# Side-chain changes in a minibinder against a YdhG-like protein

The target is a YdhG-like domain-containing protein from Flavobacteriales, possibly a single domain of it.

Target sequence: MKPSEVYILRQSSAFQEIIFYVISVIEQEIEGVELLFKWGIPYFYYHKKPFIYIAPNKTKGFVDVGFARGFQLHLHQSILIDENRNTVKSLRYFNIDSVDDSVLRDLIQEAKLLYKKIA

Starting binder sequence: MSADEEMALLLALVAMLDDAGEDAVIERIYRAFQKGVPISVLVRRARRRLRWLRRHGLGFSRDDEQ

Predicted starting complex, target first:
């Protein structure tokens, strides 16, 4: 069993539903994406660079989906959370019903374009 | 600051270091994380490197690796 899978299975059932869905969407949208276990969380790498991480926050009750190059994204800026201090922007999901599939897929595809160069 | 907040801050600072091309610094911080160094210490290390880069116009990346 992969370390990321062990980690996800320890989360609440509500968080597992969100996390597994988000993982399935990322893997569906991006060929060649690699799911690693980095910094104690599931972290997708694309072209060997940090791409998208999934960070449950049990204390505040959400799953954060962080885009490593989030400040370079232009779509859905009213939805993305930037926290005023980094290059990361995130989608924040409190339950599975709050997952907007079209927003998630739009942002994944836009983020993919930031990694198009071989260098 | 809660542990979740410290972790979120560390992830953001690591992303900033990555954007600055600081792969070796990130690797050292990651190895310290794996050894159980407290997240607050790692945050301070990341912030110190980012401040150094700012003072030196990013032209001195990898000074810690010589």
């Amino acid at each position: 069993m992969k370390p990321s899978e062990v980690y996800i299975l320890r989360q609440s059932s509500a968080f597992q539903e969100i996390i597994f869905y988000v993982i399935s969407v990322i893997e569906q949208e991006i060929e060649g994406v690699e799911l690693l276990f980095k910094w104690g969380i599931p972290y997708f790498y694309y072209h060997k660079k940090p791409f998208i991480y999934i960070a449950p926050n049990k204390t505040k009750g959400f799953v954060d989906v962080g885009f490593a190059r989030g400040f370079q994204l232009h779509l859905h800026q009213s939805i993305l959370i930037d926290e005023n201090r980094n290059t990361v922007k995130s989608l924040r999901y409190f339950n599975i019903d709050s997952v907007d599939d079209s927003v998630l897929r739009d942002l994944i595809q836009e983020a993919k374009l930031l990694y198009k160069k071989i260098a | 600051m809660s542990a979740d907040e410290e972790m979120a801050l560390l992830l953001a600072l690591v992303a900033m270091l990555d954007d600055a091309g600081e792969d070796a610094v990130i690797e050292r911080i990651y190895r310290a994380f794996q050894k159980g160094v407290p997240i607050s210490v790692l945050v301070r290390r990341a912030r110190r490197r980012l401040r150094w880069l700012r003072r030196h116009g990013l032209g001195f990346s990898r000074d810690d690796e010589q």

Nothing here is measured: every structure and every outcome is a computed prediction.

(1) Mutating binder aspartate 4 to leucine, tyrosine 30 to tryptophan and phenylalanine 33 to tryptophan compromises predicted affinity relative to the starting design. Originally, Asp4 lies against target Asn57 and hydrogen-bonds to target Thr59, while both aromatic residues rest on target Trp39. Leucine cannot make that hydrogen bond, and the larger rings may crowd Trp39. The candidate cannot be placed reliably on the target, so both explanations remain inferences.

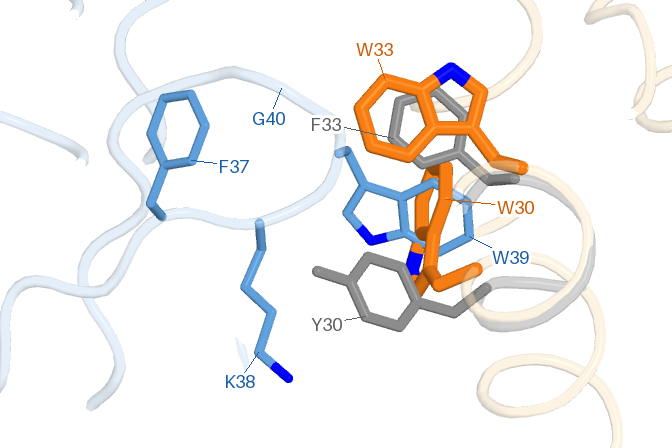
Phenylalanine 33 to tryptophan and tyrosine 30 to tryptophan are overlaid on the earlier pose, with old side chains gray, new ones orange and target Phe37, Lys38, Trp39 and Gly40 blue. In every panel, a dashed line is a polar contact in that particular model; the text follows the consensus of the predictions, so the two can differ.

(2) The predicted verdict on leucine 10 to isoleucine with phenylalanine 33 to leucine is reduced binding. Binder Leu10 and Phe33 both touch target Trp39 beforehand, and the new contacts are uncertain. Both mutations preserve hydrophobicity, which suggests that shape also matters around this tryptophan.

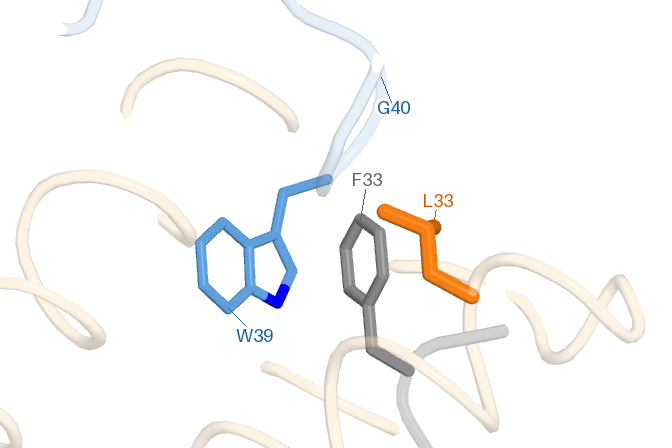
Phenylalanine 33 to leucine is shown beside target Trp39 and Gly40.

(3) Under methionine 7 to leucine and phenylalanine 33 to tyrosine, predicted binding is better. Binder Met7 rests against target Trp39, whereas Leu7 only grazes it and target Ile41. Binder Tyr33 keeps the ring contact with Trp39 and adds hydrogen bonds to the target backbone at Trp39 and Gly40. The new hydroxyl is a plausible contributor, although neither mutation is tested alone. Both are carried forward in the best design so far.

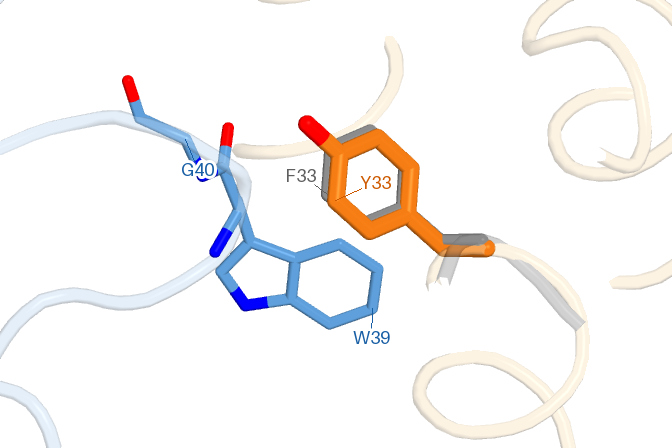
Phenylalanine 33 to tyrosine is shown beside target Trp39 and Gly40.

(4) Mutating alanine 15 to glutamine, aspartate 18 to glycine and tyrosine 33 to methionine lowers predicted affinity. In the best design so far, Ala15 brushes target Ala68, Thr87 and Val88, and Asp18 forms a salt bridge with target Lys49. No dependable arrangement emerges for the candidate. Glutamine may be too long for its site, glycine may loosen the first helix, and methionine lacks the ring and hydroxyl that meet target Trp39.

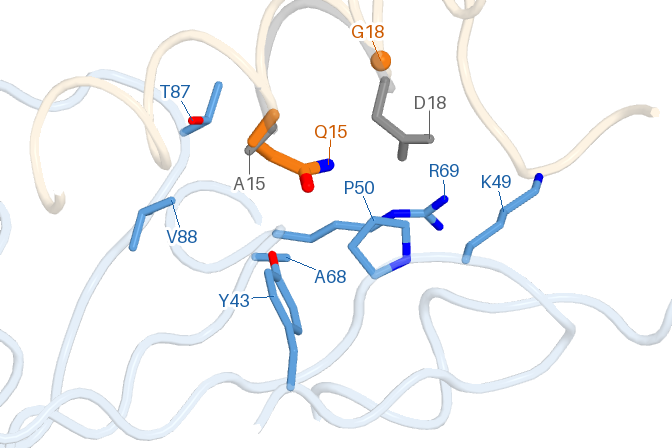
Alanine 15 to glutamine and aspartate 18 to glycine appear with target Lys49, Pro50, Ala68, Thr87 and Val88.

(5) The verdict on aspartate 4 to leucine, isoleucine 26 to glutamine and tyrosine 30 to glutamate is reduced predicted binding. Beforehand, binder Asp4 hydrogen-bonds to the backbone of target Lys58, Ile26 lightly touches target Trp39, and Tyr30 lies against target Lys38 and Trp39. The new geometry is unresolved, but polar side chains probably cover the tryptophan less well.

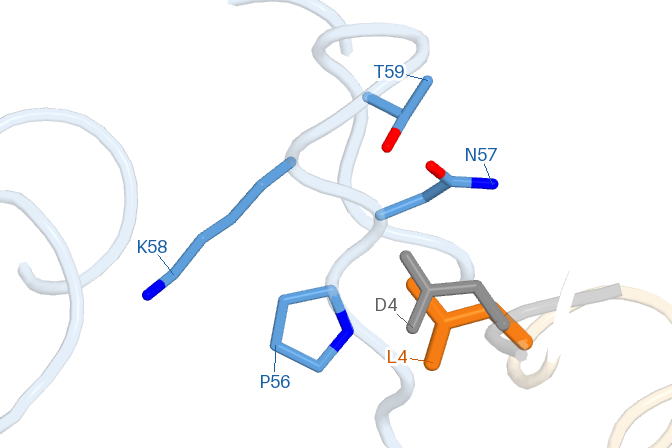
Aspartate 4 to leucine appears with target Pro56, Asn57, Lys58 and Thr59.

(6) Under leucine 11 to phenylalanine, aspartate 18 to glycine and glutamine 66 to valine, predicted binding is far worse. Binder Leu11 sits among target Trp39, Ile41 and Tyr53, where a rigid ring may fit poorly. Glycine also gives up the charge that pairs with target Lys49, while binder Gln66 has no lasting contact to lose. The candidate's placement is too uncertain to tell these effects apart.

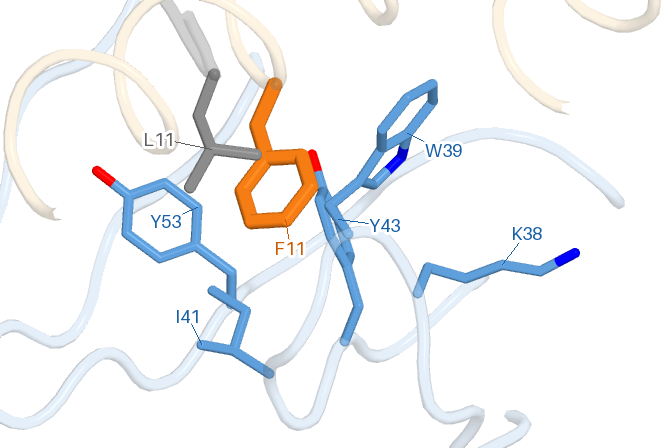
Leucine 11 to phenylalanine is drawn among target Lys38, Trp39, Ile41, Tyr43 and Tyr53.

(7) Mutating aspartate 23 to lysine and tyrosine 30 to arginine compromises predicted affinity. Binder Asp23 originally pairs with target Lys49, and Tyr30 contacts target Lys38 and Trp39. Each mutation brings a positive charge to a site near a target lysine, so repulsion is a reasonable inference, though there is no trustworthy model of the complex to confirm it.

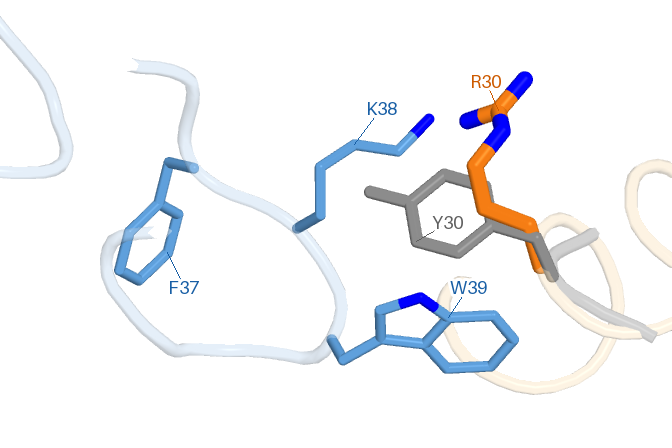
Tyrosine 30 to arginine is overlaid on the earlier pose beside target Phe37, Lys38 and Trp39.

(8) The predicted verdict on aspartate 4 to lysine with tyrosine 30 to arginine is greatly reduced binding. Binder Asp4 normally lies by target Asn57 and Lys58, a stretch that also carries Lys60. Reversing its charge may be unfavorable there, on top of losing the aromatic ring beside target Trp39. Where the new side chains settle is unclear.

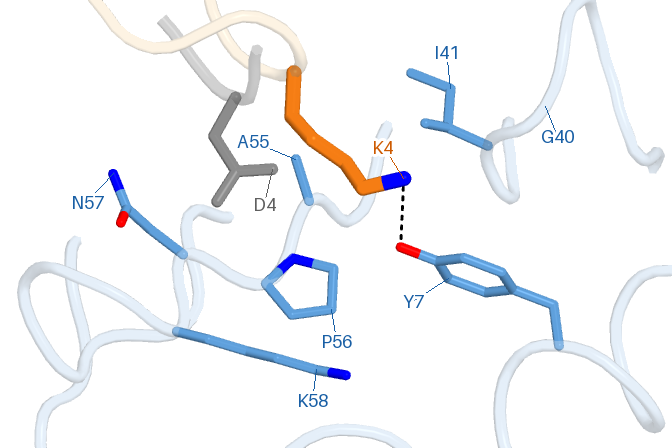
Aspartate 4 to lysine is shown with nearby target residues, including Pro56, Asn57 and Lys58.

(9) Under glutamate 5 to valine and alanine 15 to tyrosine, modelled binding is far worse. Valine cannot keep the salt bridge from binder Glu5 to target Lys60, and it is less suited to a helix. Tyrosine may overfill the space by target Ala68, Thr87 and Val88, which even alanine reaches. Both readings rest on the old contacts, since the candidate finds no well-defined position.

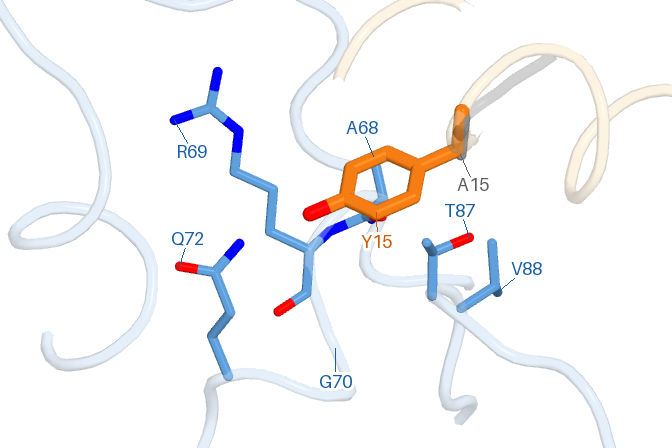
Alanine 15 to tyrosine is overlaid on the earlier pose near target Ala68, Arg69, Thr87 and Val88.

(10) Mutating methionine 16 to phenylalanine and aspartate 19 to alanine weakens predicted affinity. Binder Met16 lies along target Asn86 and Thr87, and Asp19 just reaches target Gln72. A flexible methionine may follow the target loop better than a ring does, but the new contacts are undetermined and the cause stays open.

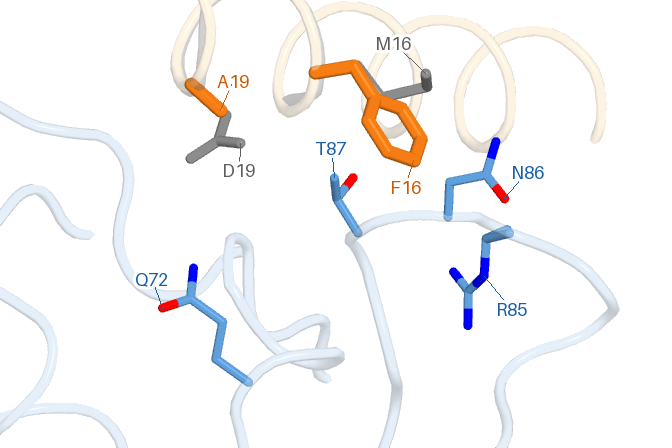
Methionine 16 to phenylalanine and aspartate 19 to alanine are overlaid on the earlier pose near target Gln72, Arg85, Asn86 and Thr87.

(11) The verdict on leucine 7 to threonine with alanine 12 to aspartate is greatly improved predicted binding. Binder Asp12 keeps alanine's contacts with target Arg85 and Val88 and adds hydrogen bonds to the target backbone at Asn86, Thr87 and Val88. A carboxylate is well suited to accepting hydrogen bonds from a loop's amide groups. Binder Thr7 makes no persistent contact, and Asp4 loses its bond to target Lys58, so Asp12 is the likelier source of the gain, though it is not isolated. Both mutations enter the best design so far.

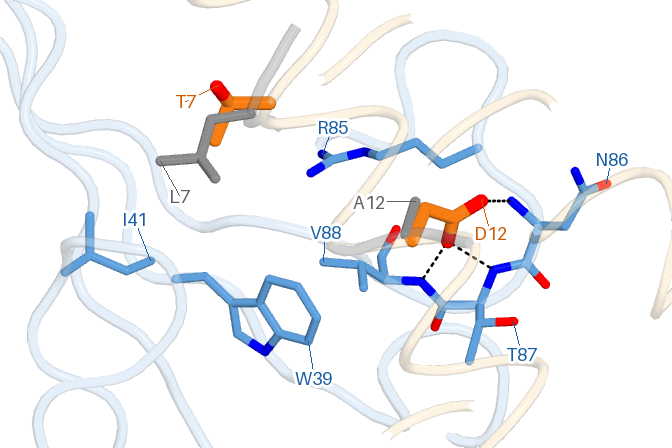
Alanine 12 to aspartate and leucine 7 to threonine appear with target Trp39, Ile41 and Arg85 through Val88.

(12) Under alanine 8 to glutamine and leucine 11 to phenylalanine, predicted binding is far worse. Unlike alanine, binder Gln8 reaches target Arg85 and hydrogen-bonds to target Arg92. Binder Phe11 retains leucine's target neighbors, Trp39, Ile41 and Tyr53. Added contacts thus need not mean a better design: the ring may fit awkwardly, and binder Arg62 now approaches the like charge of target Arg69.

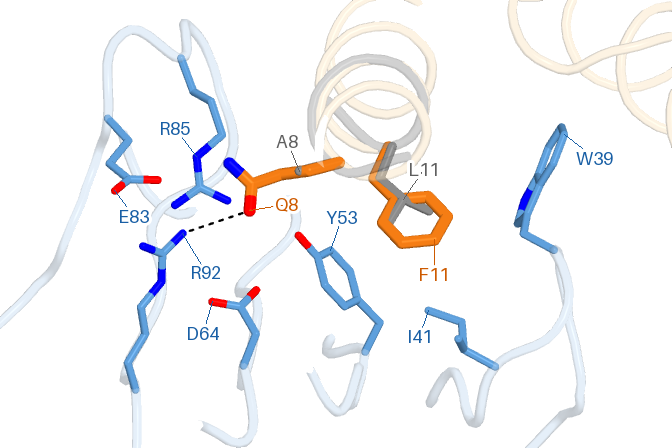
Leucine 11 to phenylalanine and alanine 8 to glutamine appear with target Trp39, Ile41, Tyr53, Arg85 and Arg92.

(13) Mutating leucine 11 to phenylalanine, tyrosine 33 to phenylalanine and glutamate 65 to arginine severely compromises predicted affinity. Binder Phe33 stays against target Trp39 but loses the hydrogen bonds to the target backbone, and neither residue at binder position 65 holds a steady contact. Binder Phe11 again touches the same residues as leucine, yet its recurrence in large losses makes it the main suspect.

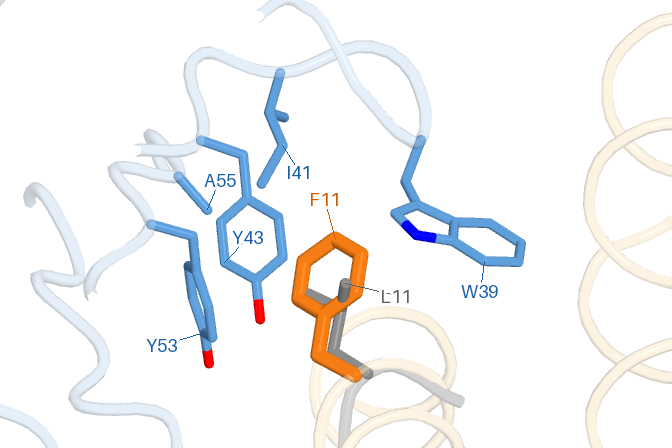
Leucine 11 to phenylalanine is drawn among target Trp39, Ile41, Tyr43, Tyr53 and Ala55.

(14) The computed verdict on leucine 11 to valine with tyrosine 30 to methionine is reduced binding. Binder Val11 keeps leucine's partners and adds target Tyr43, while Met30 still meets target Lys38 and Trp39. Elsewhere, binder Asp4 regains its bond to target Lys58 and Thr7 touches target Ile41, but Tyr33 loses its bond to the backbone of target Trp39. These scattered changes suggest that the binder settles a little differently around the smaller side chains.

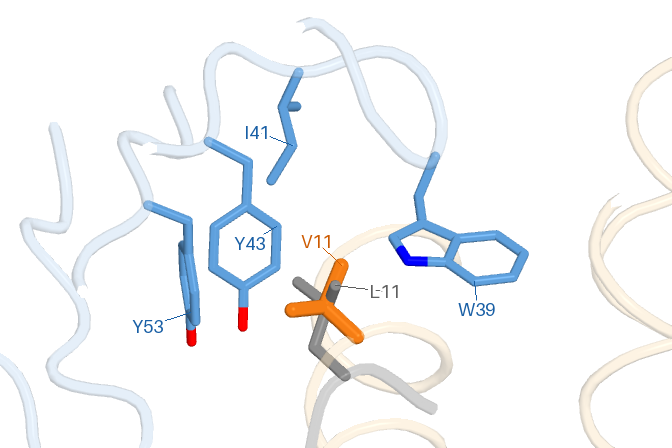
Leucine 11 to valine is drawn among target Trp39, Ile41, Tyr43 and Tyr53.

(15) Under aspartate 63 to arginine and glutamate 65 to arginine, predicted binding is essentially unaffected. Both positions lie in the binder's tail and make no stable contact before or after, which probably explains why charge reversal is tolerated. The mutations are not carried forward.

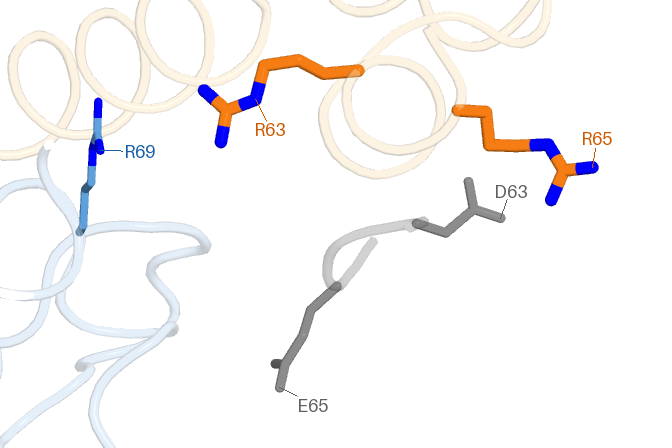
Aspartate 63 to arginine and glutamate 65 to arginine appear with target Arg69, with the old binder overlaid on the new pose.

(16) Mutating leucine 11 to phenylalanine and glutamate 65 to leucine sharply lowers predicted affinity. Binder position 65 remains free of steady contact and has just tolerated another substitution, so the evidence points strongly to Phe11. The ring still meets target Trp39, Ile41 and Tyr53. The contacts alone do not explain the loss, and a mismatch of shape is the likely reading.

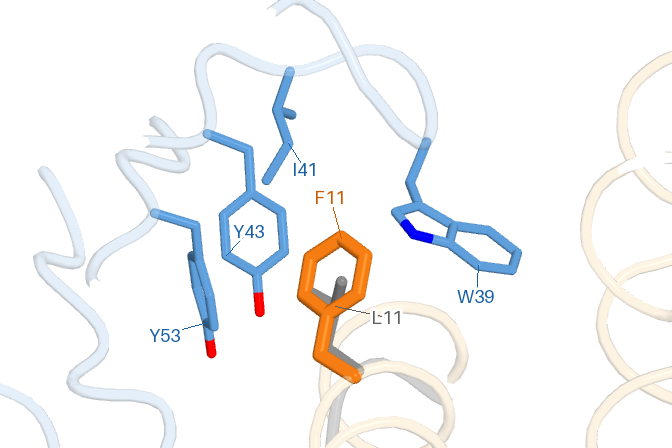
Leucine 11 to phenylalanine is shown against target Trp39, Ile41, Tyr43 and Tyr53.

(17) The verdict on threonine 7 to methionine, aspartate 18 to serine and tyrosine 33 to phenylalanine is improved predicted binding. Binder Met7 restores a contact with target Trp39. Ser18 stays against target Pro50 without the salt bridge to target Lys49, and Phe33 stays against target Trp39 without tyrosine's hydrogen bonds. Binder Asp12 also gains contact with target Thr87, and Ala15 with target Ala68. Closer packing may outweigh the lost polar interactions, though no single mutation can be credited. All three are carried forward.

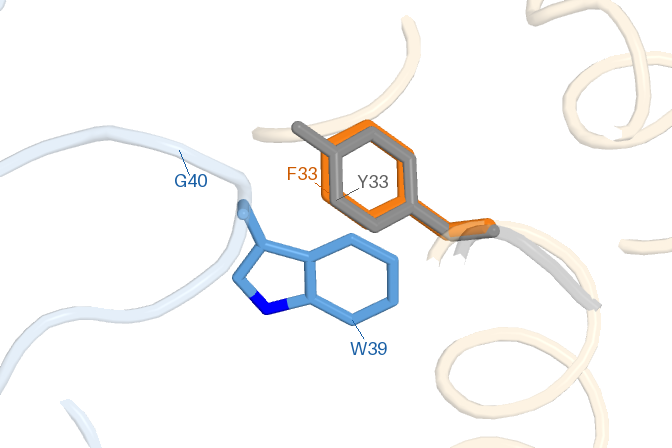
Tyrosine 33 to phenylalanine is shown beside target Trp39 and Gly40.

(18) Under leucine 11 to valine and aspartate 19 to glutamate, predicted binding is far worse. Binder Glu19 keeps aspartate's salt bridge to target Arg69, lies against that side chain and adds a hydrogen bond to target Gln72. Val11, however, no longer reaches target Ile41. Binder Asp12 gains a hydrogen bond to target Asn86 but loses its packing against Thr87, and binder Ala15 loses its packing against target Ala68. Valine may be too short to seat the helix as leucine does, although a cost from Glu19 cannot be excluded.

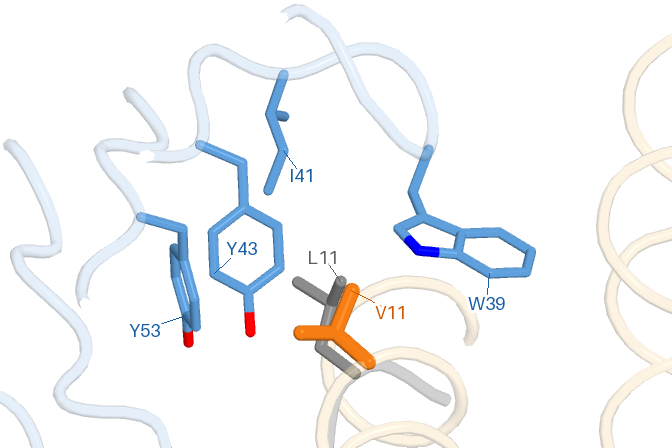
Leucine 11 to valine is shown against target Trp39, Ile41, Tyr43 and Tyr53.

The best design overall is candidate 17: MSADEEMALLLDLVAMLSDAGEDAVIERIYRAFQKGVPISVLVRRARRRLRWLRRHGLGFSRDDEQ

It is predicted to bind far better than the starting design, and its interface is modelled with confidence. Because positions 7 and 33 return to their original residues, the net mutations are alanine 12 to aspartate and aspartate 18 to serine.

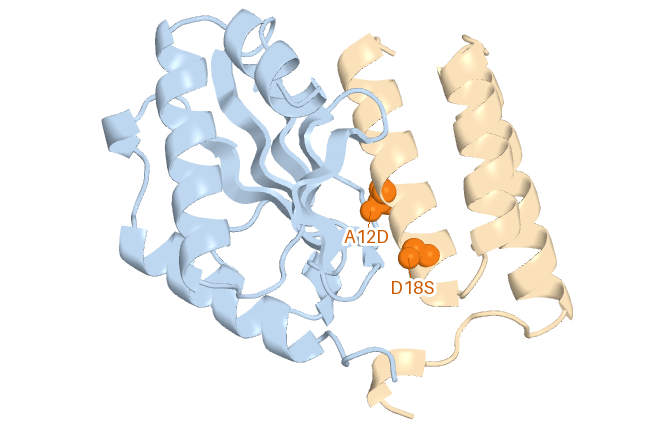
The final complex is shown with the target pale blue, the binder pale orange and the side chains that differ from the start as orange spheres.

The predictions favor a binder that surrounds target Trp39 with hydrophobic side chains: Met7, Leu10, Leu11 and Val14 from the first helix, and Ile29, Tyr30 and Phe33 from the second. Binder position 11, which also meets target Ile41 and Tyr53, does best with leucine, as every candidate with phenylalanine or valine there falls behind. Position 33 accommodates phenylalanine or tyrosine. No replacement of Tyr30 appears in an improved candidate, though none is tested alone.

Beside this core, the predictions favor aspartate at binder position 12, hydrogen-bonded to the target backbone from Asn86 to Val88, with a small Ala15 and a flexible Met16 nearby. Acidic residues suit the rim, where binder Asp4 lies against target Asn57, Glu5 pairs with target Lys60 and Asp19 pairs with target Arg69. Serine suffices at binder position 18. The tail reaches target Lys116 through its backbone in the final model, and its side chains at 63 and 65 seem to matter little. Judging from combined mutations, the changes to avoid are positive charges at binder positions 4, 23 and 30, bulk at 15, glycine at 18 and, most clearly, a larger or smaller side chain at 11.